Engineer: The target is an HNH endonuclease family protein from Dietzia: MDRSAAGCEVSTGILVDPYTGRLVDAGVTGVRGIHVDHIYPLAAAWDLGAWRWRPERRAAFANDVDRNLLAVIGSVNSAKGDATPEDWMPPDVARHCFYAARYLTAAIAYGLPVTNADHQVLAKAVSRCPVGD

The starting nanobody, numbered sequentially along its chain, is: QVQLQESGGGSVQAGGSLTLSCAASGYTFSLSQMGWFRQAPGKENEGVAAISRGGDITTYADSVKGRFTISRDNAKDTVYLRMNSLKPEDTAIYYCASYGITPSGSDYKEYWGQGTQVTVSS

A model of the two together, with the target as the first chain:
Amino acid sequence: MDRSAAGCEVSTGILVDPYTGRLVDAGVTGVRGIHVDHIYPLAAAWDLGAWRWRPERRAAFANDVDRNLLAVIGSVNSAKGDATPEDWMPPDVARHCFYAARYLTAAIAYGLPVTNADHQVLAKAVSRCPVGD
Amino acid sequence: QVQLQESGGGSVQAGGSLTLSCAASGYTFSLSQMGWFRQAPGKENEGVAAISRGGDITTYADSVKGRFTISRDNAKDTVYLRMNSLKPEDTAIYYCASYGITPSGSDYKEYWGQGTQVTVSS
């Protein structure tokens, strides 16, 4: 299975949604049913310090395929909106380790803070990671 | 079309006060983060203050903390910068900017005003 720029590449027209584990046939639903999610939300980044960055760094963050972008089901992305982990986690608990690792990786890479409330949720999710995280 | 229009700039003596306004149109203002930025002659653009979409989170550059207050009125699609205890080093063109993405999160956009001049003489 090829991985896309958002961490999962659809090799047969089928996307396995990283937040729910559900299958989506991109050839049937079209690309409109698949959104690009900013794992660490742009709104949160602005509020917590990205407004201080040069515009070029904000654009790099917004377009960082490797660290902060993920192809997801549009309805799941809409449910997340701009929520941080305190207010939203993937519906499938099996994806919580993955999500927390990605969220923290993006935060570390860009020097973005994690609030105390978000940290508590993320730490619990990381505790569910299998050996070797 | 998205437009941001600053007003309220002008000349004032050190120690004085000004309030800048930025009127927004052409998009859903209440869903965007806003900021004030400034550029002094020969210097790079720098962030002055930022405000969350609901107005509940505000942040400031160290150089203006305690002197400047950012606020917004989402019913009037306007963001404000109240500037007290002005210093000559606050002299700059002040810009408001909107940091937004589409509701779907698929497009990143920044919108900028044309700027308003603030001049503080000693």
């Amino acid at each position: 299975m090829d991985r896309s720029a958002a961490g999962c590449e659809v090799s047969t027209g089928i996307l396995v949604d990283p937040y729910t584990g559900r299958l989506v046939d991109a050839g049937v639903t079209g690309v409109r049913g698949i959104h690009v999610d900013h794992i660490y939300p742009l709104a949160a980044a602005w509020d917590l310090g990205a407004w201080r960055w040069r515009p070029e760094r904000r654009a790099a963050f917004a377009n960082d395929v490797d660290r902060n972008l993920l192809a997801v089901i549009g309805s799941v992305n809409s449910a997340k909106g701009d929520a941080t982990p305190e207010d939203w986690m993937p519906p499938d608990v099996a994806r919580h380790c993955f999500y927390a690792a990605r969220y923290l990786t993006a935060a570390i890479a860009y020097g973005l803070p994690v609030t105390n409330a978000d940290h508590q949720v993320l730490a619990k999710a990381v505790s569910r990671c299998p050996v070797g995280d | 079309q998205v437009q941001l229009q600053e007003s309220g700039g002008g000349s004032v003596q050190a120690g004085g006060s000004l309030t800048l306004s930025c009127a927004a149109s052409g998009y859903t203002f209440s869903l965007s983060q806003m900021g004030w930025f400034r550029q002094a002659p020969g210097k790079e653009n720098e962030g002055v203050a930022a405000i969350s979409r609901g107005g509940d989170i505000t942040t400031y550059a160290d150089s203006v903390k305690g002197r400047f207050t950012i606020s917004r009125d989402n019913a009037k699609d306007t963001v404000y910068l109240r500037m007290n205890s002005l210093k000559p080093e606050d002299t700059a063109i002040y810009y408001c900017a909107s940091y937004g993405i589409t509701p779907s999160g698929s497009d990143y956009k920044e919108y900028w005003g044309q700027g308003t001049q603030v001049t503080v003489s000693s």

Analyst: Every structure and binding outcome here is computed, not measured.

Engineer: Is the effect of the binder replacements T102D/S104D on affinity positive, negative, or null?

Analyst: Null, as predicted, so the starting design remains the baseline. In CDR3, position 102 has no stable target contact before or after. Asp104 loses Ser104's backbone hydrogen bond to target Asn77, while binder Ala50 gains packing against target Trp46, perhaps compensating.

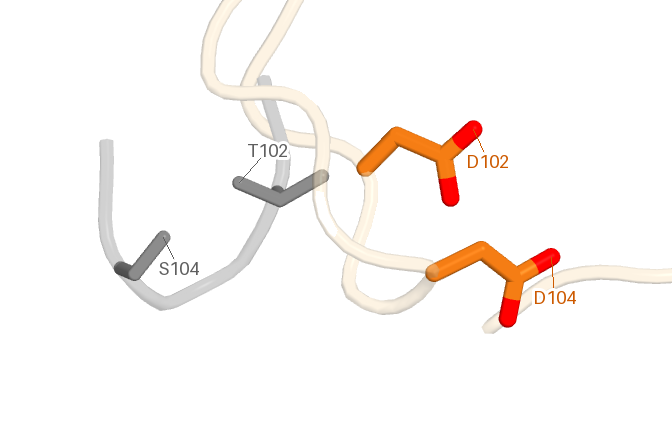
T102D/S104D, with old side chains gray and new ones orange; target residues, otherwise blue, are too distant to appear. Throughout, dashed lines are the polar contacts of just the one model drawn; the text goes by what most predictions agree on, which may be fewer bonds.

Engineer: Should I prioritize Q33R/P103S when choosing which binders to make?

Analyst: No, predicted binding falls. Gln33 in CDR1 rests against target Ala43 and Trp46, while Pro103 in CDR3 has no lasting contact. The candidate cannot be placed reliably, so neither replacement can be singled out.

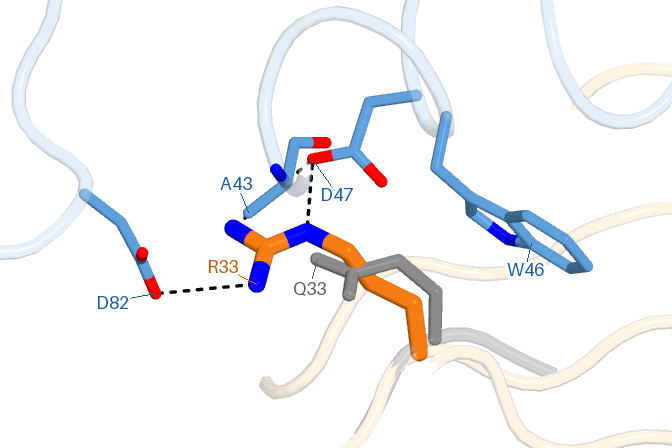
Q33R beside target Ala43, Trp46, Asp47 and Asp82.

Engineer: Can Y99W/E110L be regarded as beneficial for engaging the target?

Analyst: No, it is predicted to be highly detrimental, leaving no dependable pose. In CDR3, Tyr99 packs against target Leu42, Trp46 and Arg58, and Glu110 forms a salt bridge with that arginine. Leucine removes the charge, and tryptophan may be too bulky.

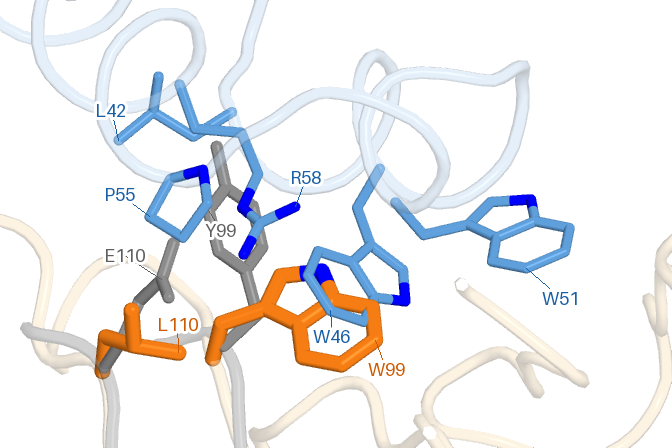
Y99W/E110L overlaid on the baseline pose, with target Leu42, Trp46, Trp51, Pro55 and Arg58.

Engineer: Gain, loss or no change from R53N/S104D?

Analyst: A predicted gain, making this the baseline. In CDR2, Arg53's salt bridge with target Asp82 gives way to a glancing contact. Binder position 104 loses its backbone bond to target Asn77, and framework Glu44 its bridge to target Arg54. Binder Gln33 gains a hydrogen bond to target Asp47, but the contacts do not readily explain the improvement.

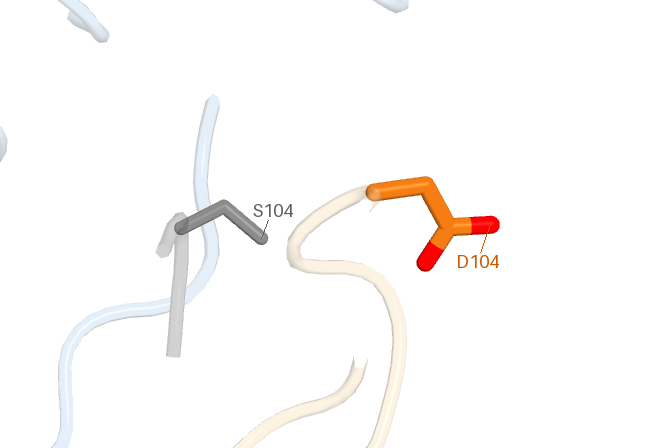
S104D, with no target residue near enough to draw.

Engineer: Following I101Y/Y108L, how does the binder compare with the baseline?

Analyst: It is expected to bind far worse, and its placement is uncertain. Both original CDR3 residues touch target Leu42, and Tyr108 also covers the target's helical Arg58, Ala59 and Ala62. Leucine may cover too little of that surface, or tyrosine may crowd position 101.

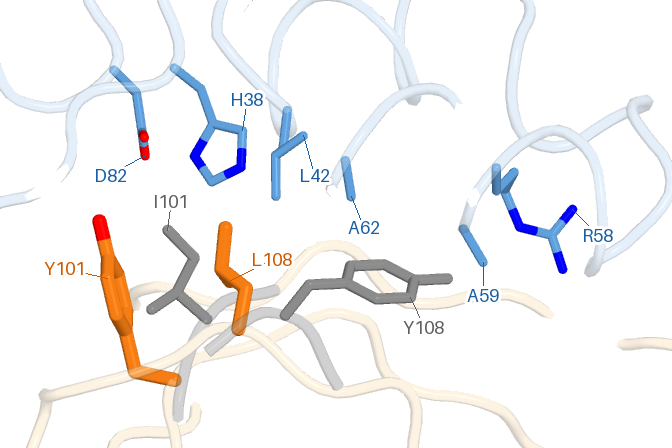
I101Y/Y108L overlaid on the baseline pose, with target His38, Leu42, Arg58, Ala59, Ala62 and Asp82.

Engineer: If Q33R/T102D were made, would binding suffer?

Analyst: No, predicted binding improves, and this becomes the baseline. Binder Arg33 keeps the packing against target Ala43 and Trp46 and turns the hydrogen bond with Asp47 into a salt bridge. Position 102 still has no steady contact, so the charge pair is the likelier cause. Since Q33R fares worse alongside P103S in the starting design, any benefit seems to depend on context.

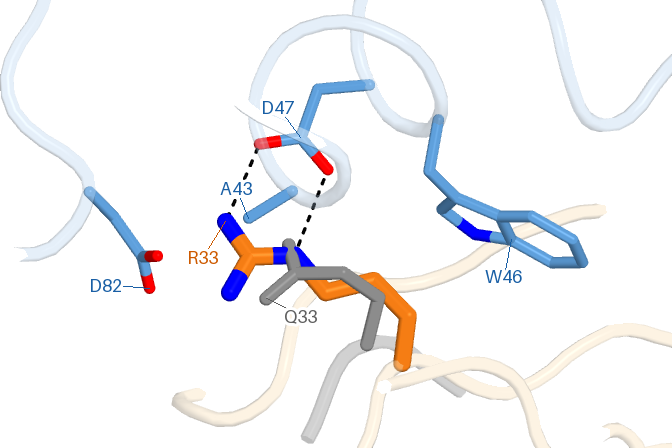
Q33R with target Ala43, Trp46, Asp47 and Asp82.

Engineer: Is the effect of Y99D/Y108Q positive, negative, or null?

Analyst: Strongly negative in the prediction, with no trustworthy pose. Binder Tyr99 lies against target Leu42, Trp46 and Arg58, and Tyr108 against target Arg58, Ala59 and Ala62. Smaller polar side chains probably cannot replace rings on this largely nonpolar surface.

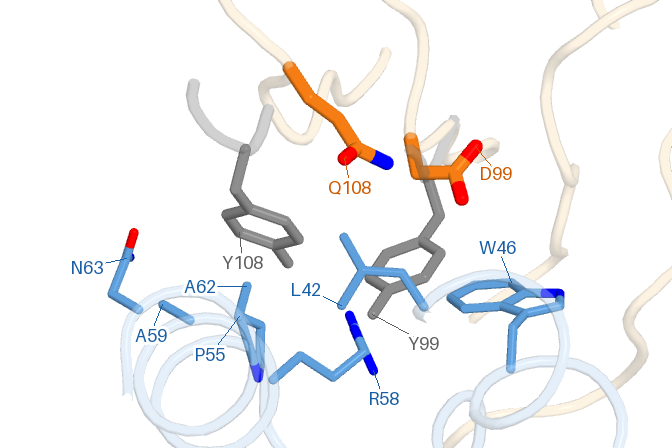
Y99D/Y108Q overlaid on the baseline pose, near target Leu42, Trp46, Arg58, Ala59 and Ala62.

Engineer: Should I prioritize Y99D/E110Q?

Analyst: No, computed binding falls sharply, and no clear pose emerges. The binder again loses Tyr99's ring, and neutral glutamine cannot keep Glu110's salt bridge to target Arg58. An acid at 99 apparently makes no substitute.

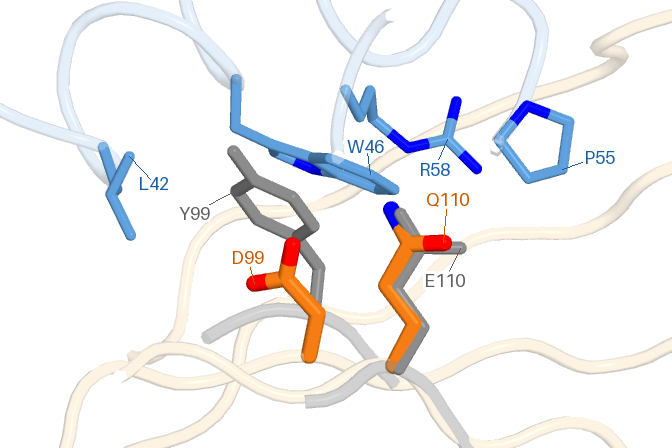
Y99D/E110Q overlaid on the baseline pose, with target Leu42, Trp46, Pro55 and Arg58.

Engineer: Can R33N/Y108Q be regarded as beneficial?

Analyst: No, it is modelled as very detrimental, and the binder sits differently. Its Asn33 touches target Asn63 instead of Ala43, Trp46 and Asp47, while its Gln108 finds no stable partner. Losing both a charge pair and aromatic packing may undo the original arrangement.

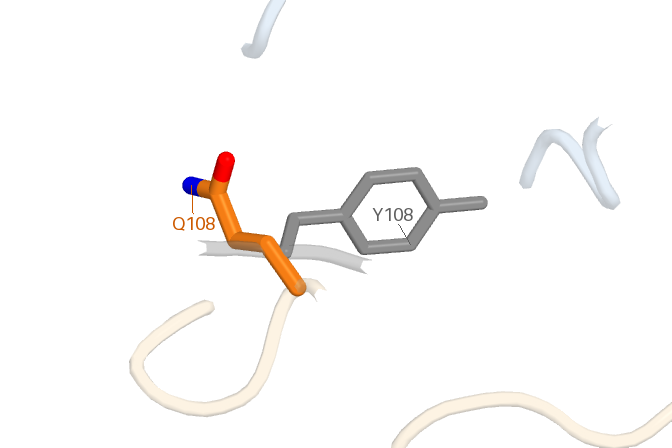
Y108Q, with no target residue within drawing distance.

Engineer: Gain, loss or no change from R33Y/Y99N?

Analyst: A large predicted loss, without a reliable pose. Tyrosine at binder position 33 cannot form the salt bridge to target Asp47, and asparagine at 99 offers little surface for target Leu42 and Trp46.

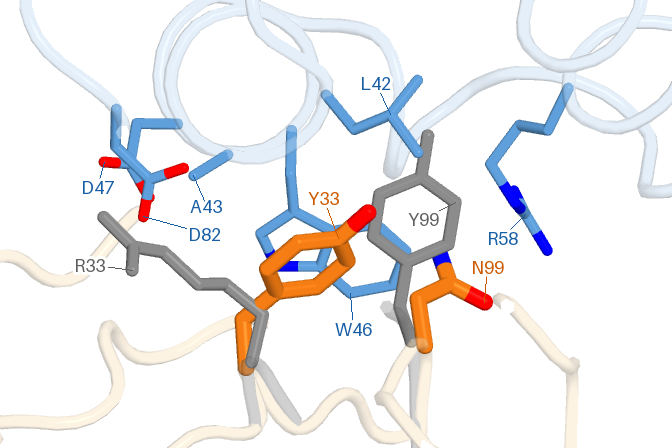
R33Y/Y99N overlaid on the baseline pose, near target Leu42, Ala43, Trp46, Asp47 and Arg58.

Engineer: Following Y99T/Y108W, how does the candidate compare with the baseline?

Analyst: It is predicted to bind worse. Binder Thr99 retains only target Trp46. Binder Trp108 reaches target Leu42 and Trp46 and keeps Arg58 and Ala62, but leaves Ala59. Binder Ala50 also loses contact with target Trp46. The larger ring may partly fill the space Tyr99 vacates.

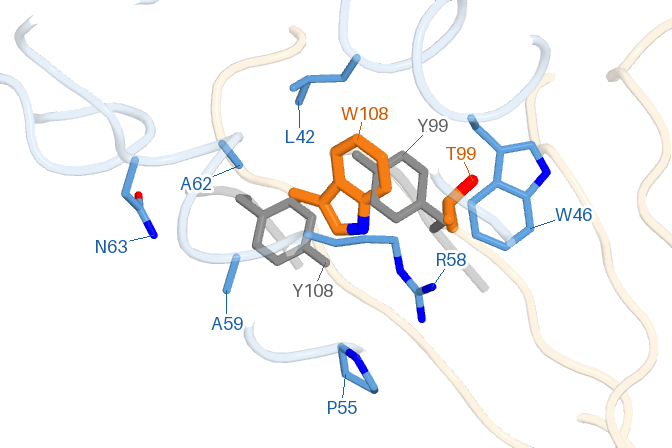
Y99T/Y108W near target Leu42, Trp46, Arg58, Ala59 and Ala62.

Engineer: Would binding suffer with R33I/S52V?

Analyst: Yes, predicted binding suffers greatly, and the pose is unresolved. Isoleucine cannot pair with target Asp47 as binder Arg33 does. Ser52 in CDR2 only grazes that acid, and valine would add another nonpolar group near its charge.

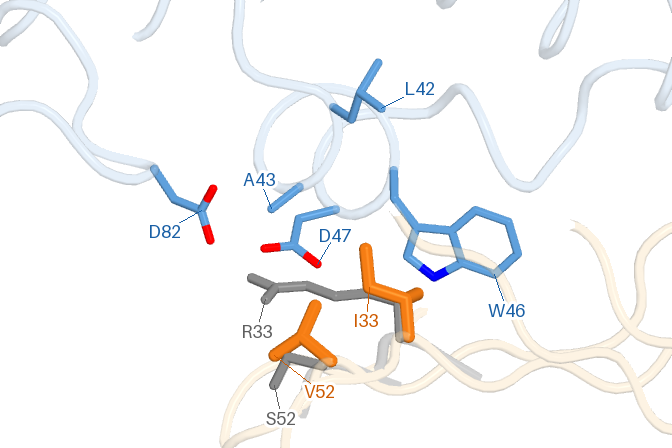
R33I/S52V overlaid on the baseline pose, near target Ala43, Trp46 and Asp47.

Engineer: Is R33L/A50M positive, negative, or null for affinity?

Analyst: Strongly negative, as computed, with no settled pose. Leucine forfeits the bridge to target Asp47. Ala50 in CDR2 fits against target Trp46 and Trp51, where methionine may lack room.

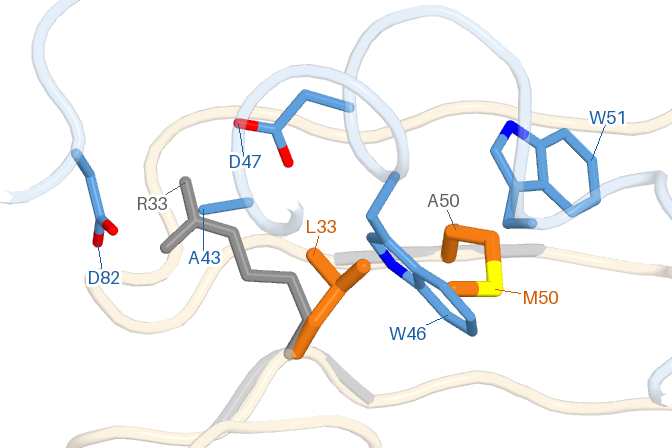
R33L/A50M overlaid on the baseline pose, near target Ala43, Trp46, Asp47 and Trp51.

Engineer: Should I prioritize T59I/Y108D?

Analyst: No, expected binding drops steeply, and placement is unreliable. Thr59 in CDR2 both touches and hydrogen-bonds to target Trp51, and isoleucine lacks its hydroxyl. Aspartate at 108 would put a charge where a ring covers target Ala59 and Ala62.

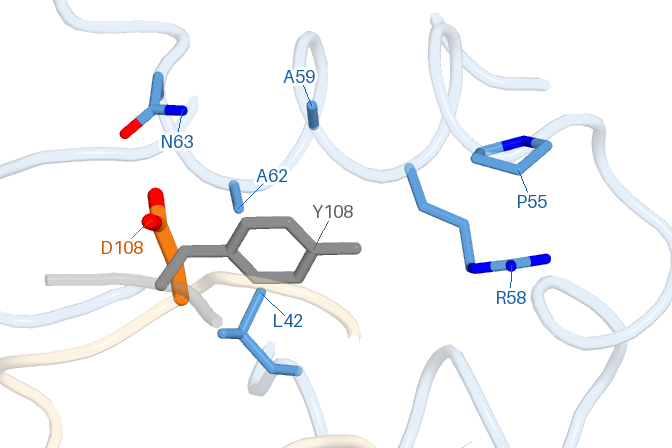
Y108D overlaid on the baseline pose, near target Leu42, Arg58, Ala59 and Ala62.

Engineer: Can R33H/Y99G be regarded as beneficial?

Analyst: No, it is predicted to be severely detrimental, giving no convincing pose. Histidine is shorter than arginine and mostly neutral, so probably a poorer partner for target Asp47. Glycine removes the side chain lying against target Leu42, Trp46 and Arg58.

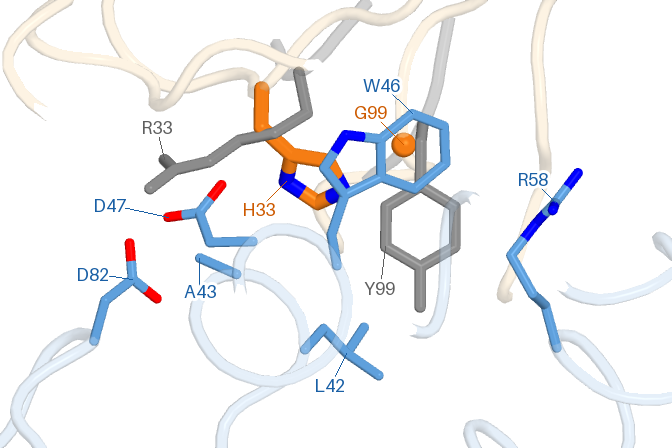
R33H/Y99G with target Leu42, Ala43, Trp46, Asp47, Arg58 and Asp82.

Engineer: Gain, loss or no change from A50V/Y108E?

Analyst: A large computed loss, with the pose in doubt. Branched valine may crowd target Trp46 and Trp51. Glutamate could in principle pair with target Arg58, but it sacrifices binder Tyr108's broad packing.

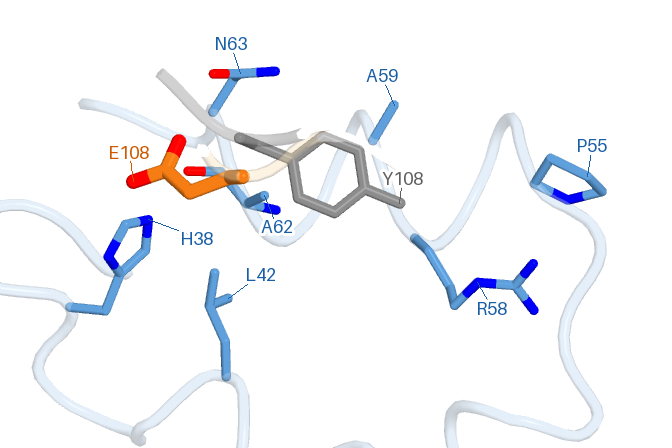
Y108E overlaid on the baseline pose, near target Leu42, Arg58, Ala59 and Ala62.

Engineer: Following G100V/K109S, how does the binder compare with the baseline?

Analyst: It is predicted to bind better and becomes the baseline. Neither CDR3 position holds a target contact before or after, so the effect may come through loop shape. Binder Ile101 gains target Ala43, binder Asp104 makes a backbone hydrogen bond to target Asn77, and framework Phe37 shifts from target Trp46 to Trp51. Meanwhile, binder Tyr99 and Tyr108 lose their packing against target Leu42 and Arg58, respectively.

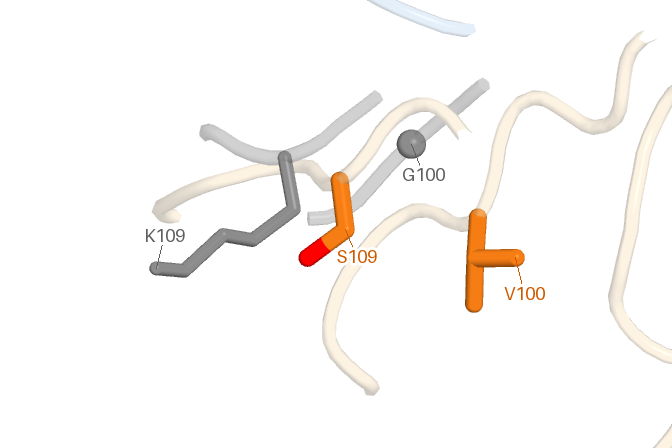
G100V/K109S, with no target residue close enough to show.

Engineer: Which design is best overall?

Analyst: The one carrying Q33R/R53N/G100V/T102D/S104D/K109S, which has a confidently modelled interface and far better predicted binding than the start: QVQLQESGGGSVQAGGSLTLSCAASGYTFSLSRMGWFRQAPGKENEGVAAISNGGDITTYADSVKGRFTISRDNAKDTVYLRMNSLKPEDTAIYYCASYVIDPDGSDYSEYWGQGTQVTVSS

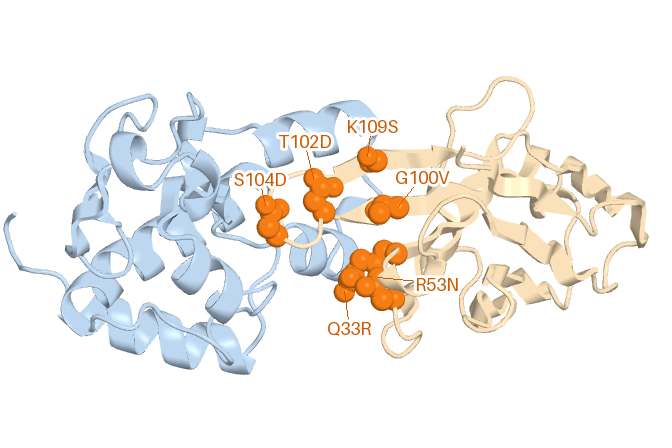
The whole final complex, with the target pale blue, the binder pale orange and side chains differing from the start as orange spheres.

Engineer: What does this target want from a binder?

Analyst: The predictions favor aromatic packing on its helices, flanked by charge pairs. Binder Tyr99 covers target Trp46, and Tyr108 covers target Leu42, Ala59 and Ala62, with Ile101 adding nonpolar contact at target Leu42 and Ala43. Binder Arg33 pairs with target Asp47, Glu110 with target Arg58, and Glu44 with target Arg54. Beside target Trp51, the favored binder keeps a small Ala50 and a hydrogen-bonding Thr59, while its positions 104 and 105 make backbone hydrogen bonds to target Asn77 and His38.

The predictions disfavor replacing either tyrosine, removing the charge from Arg33 or Glu110, or enlarging Ala50, and they suggest that CDR3 positions without direct contacts are worth varying. Every candidate carries paired replacements, so these single-position preferences remain inferences.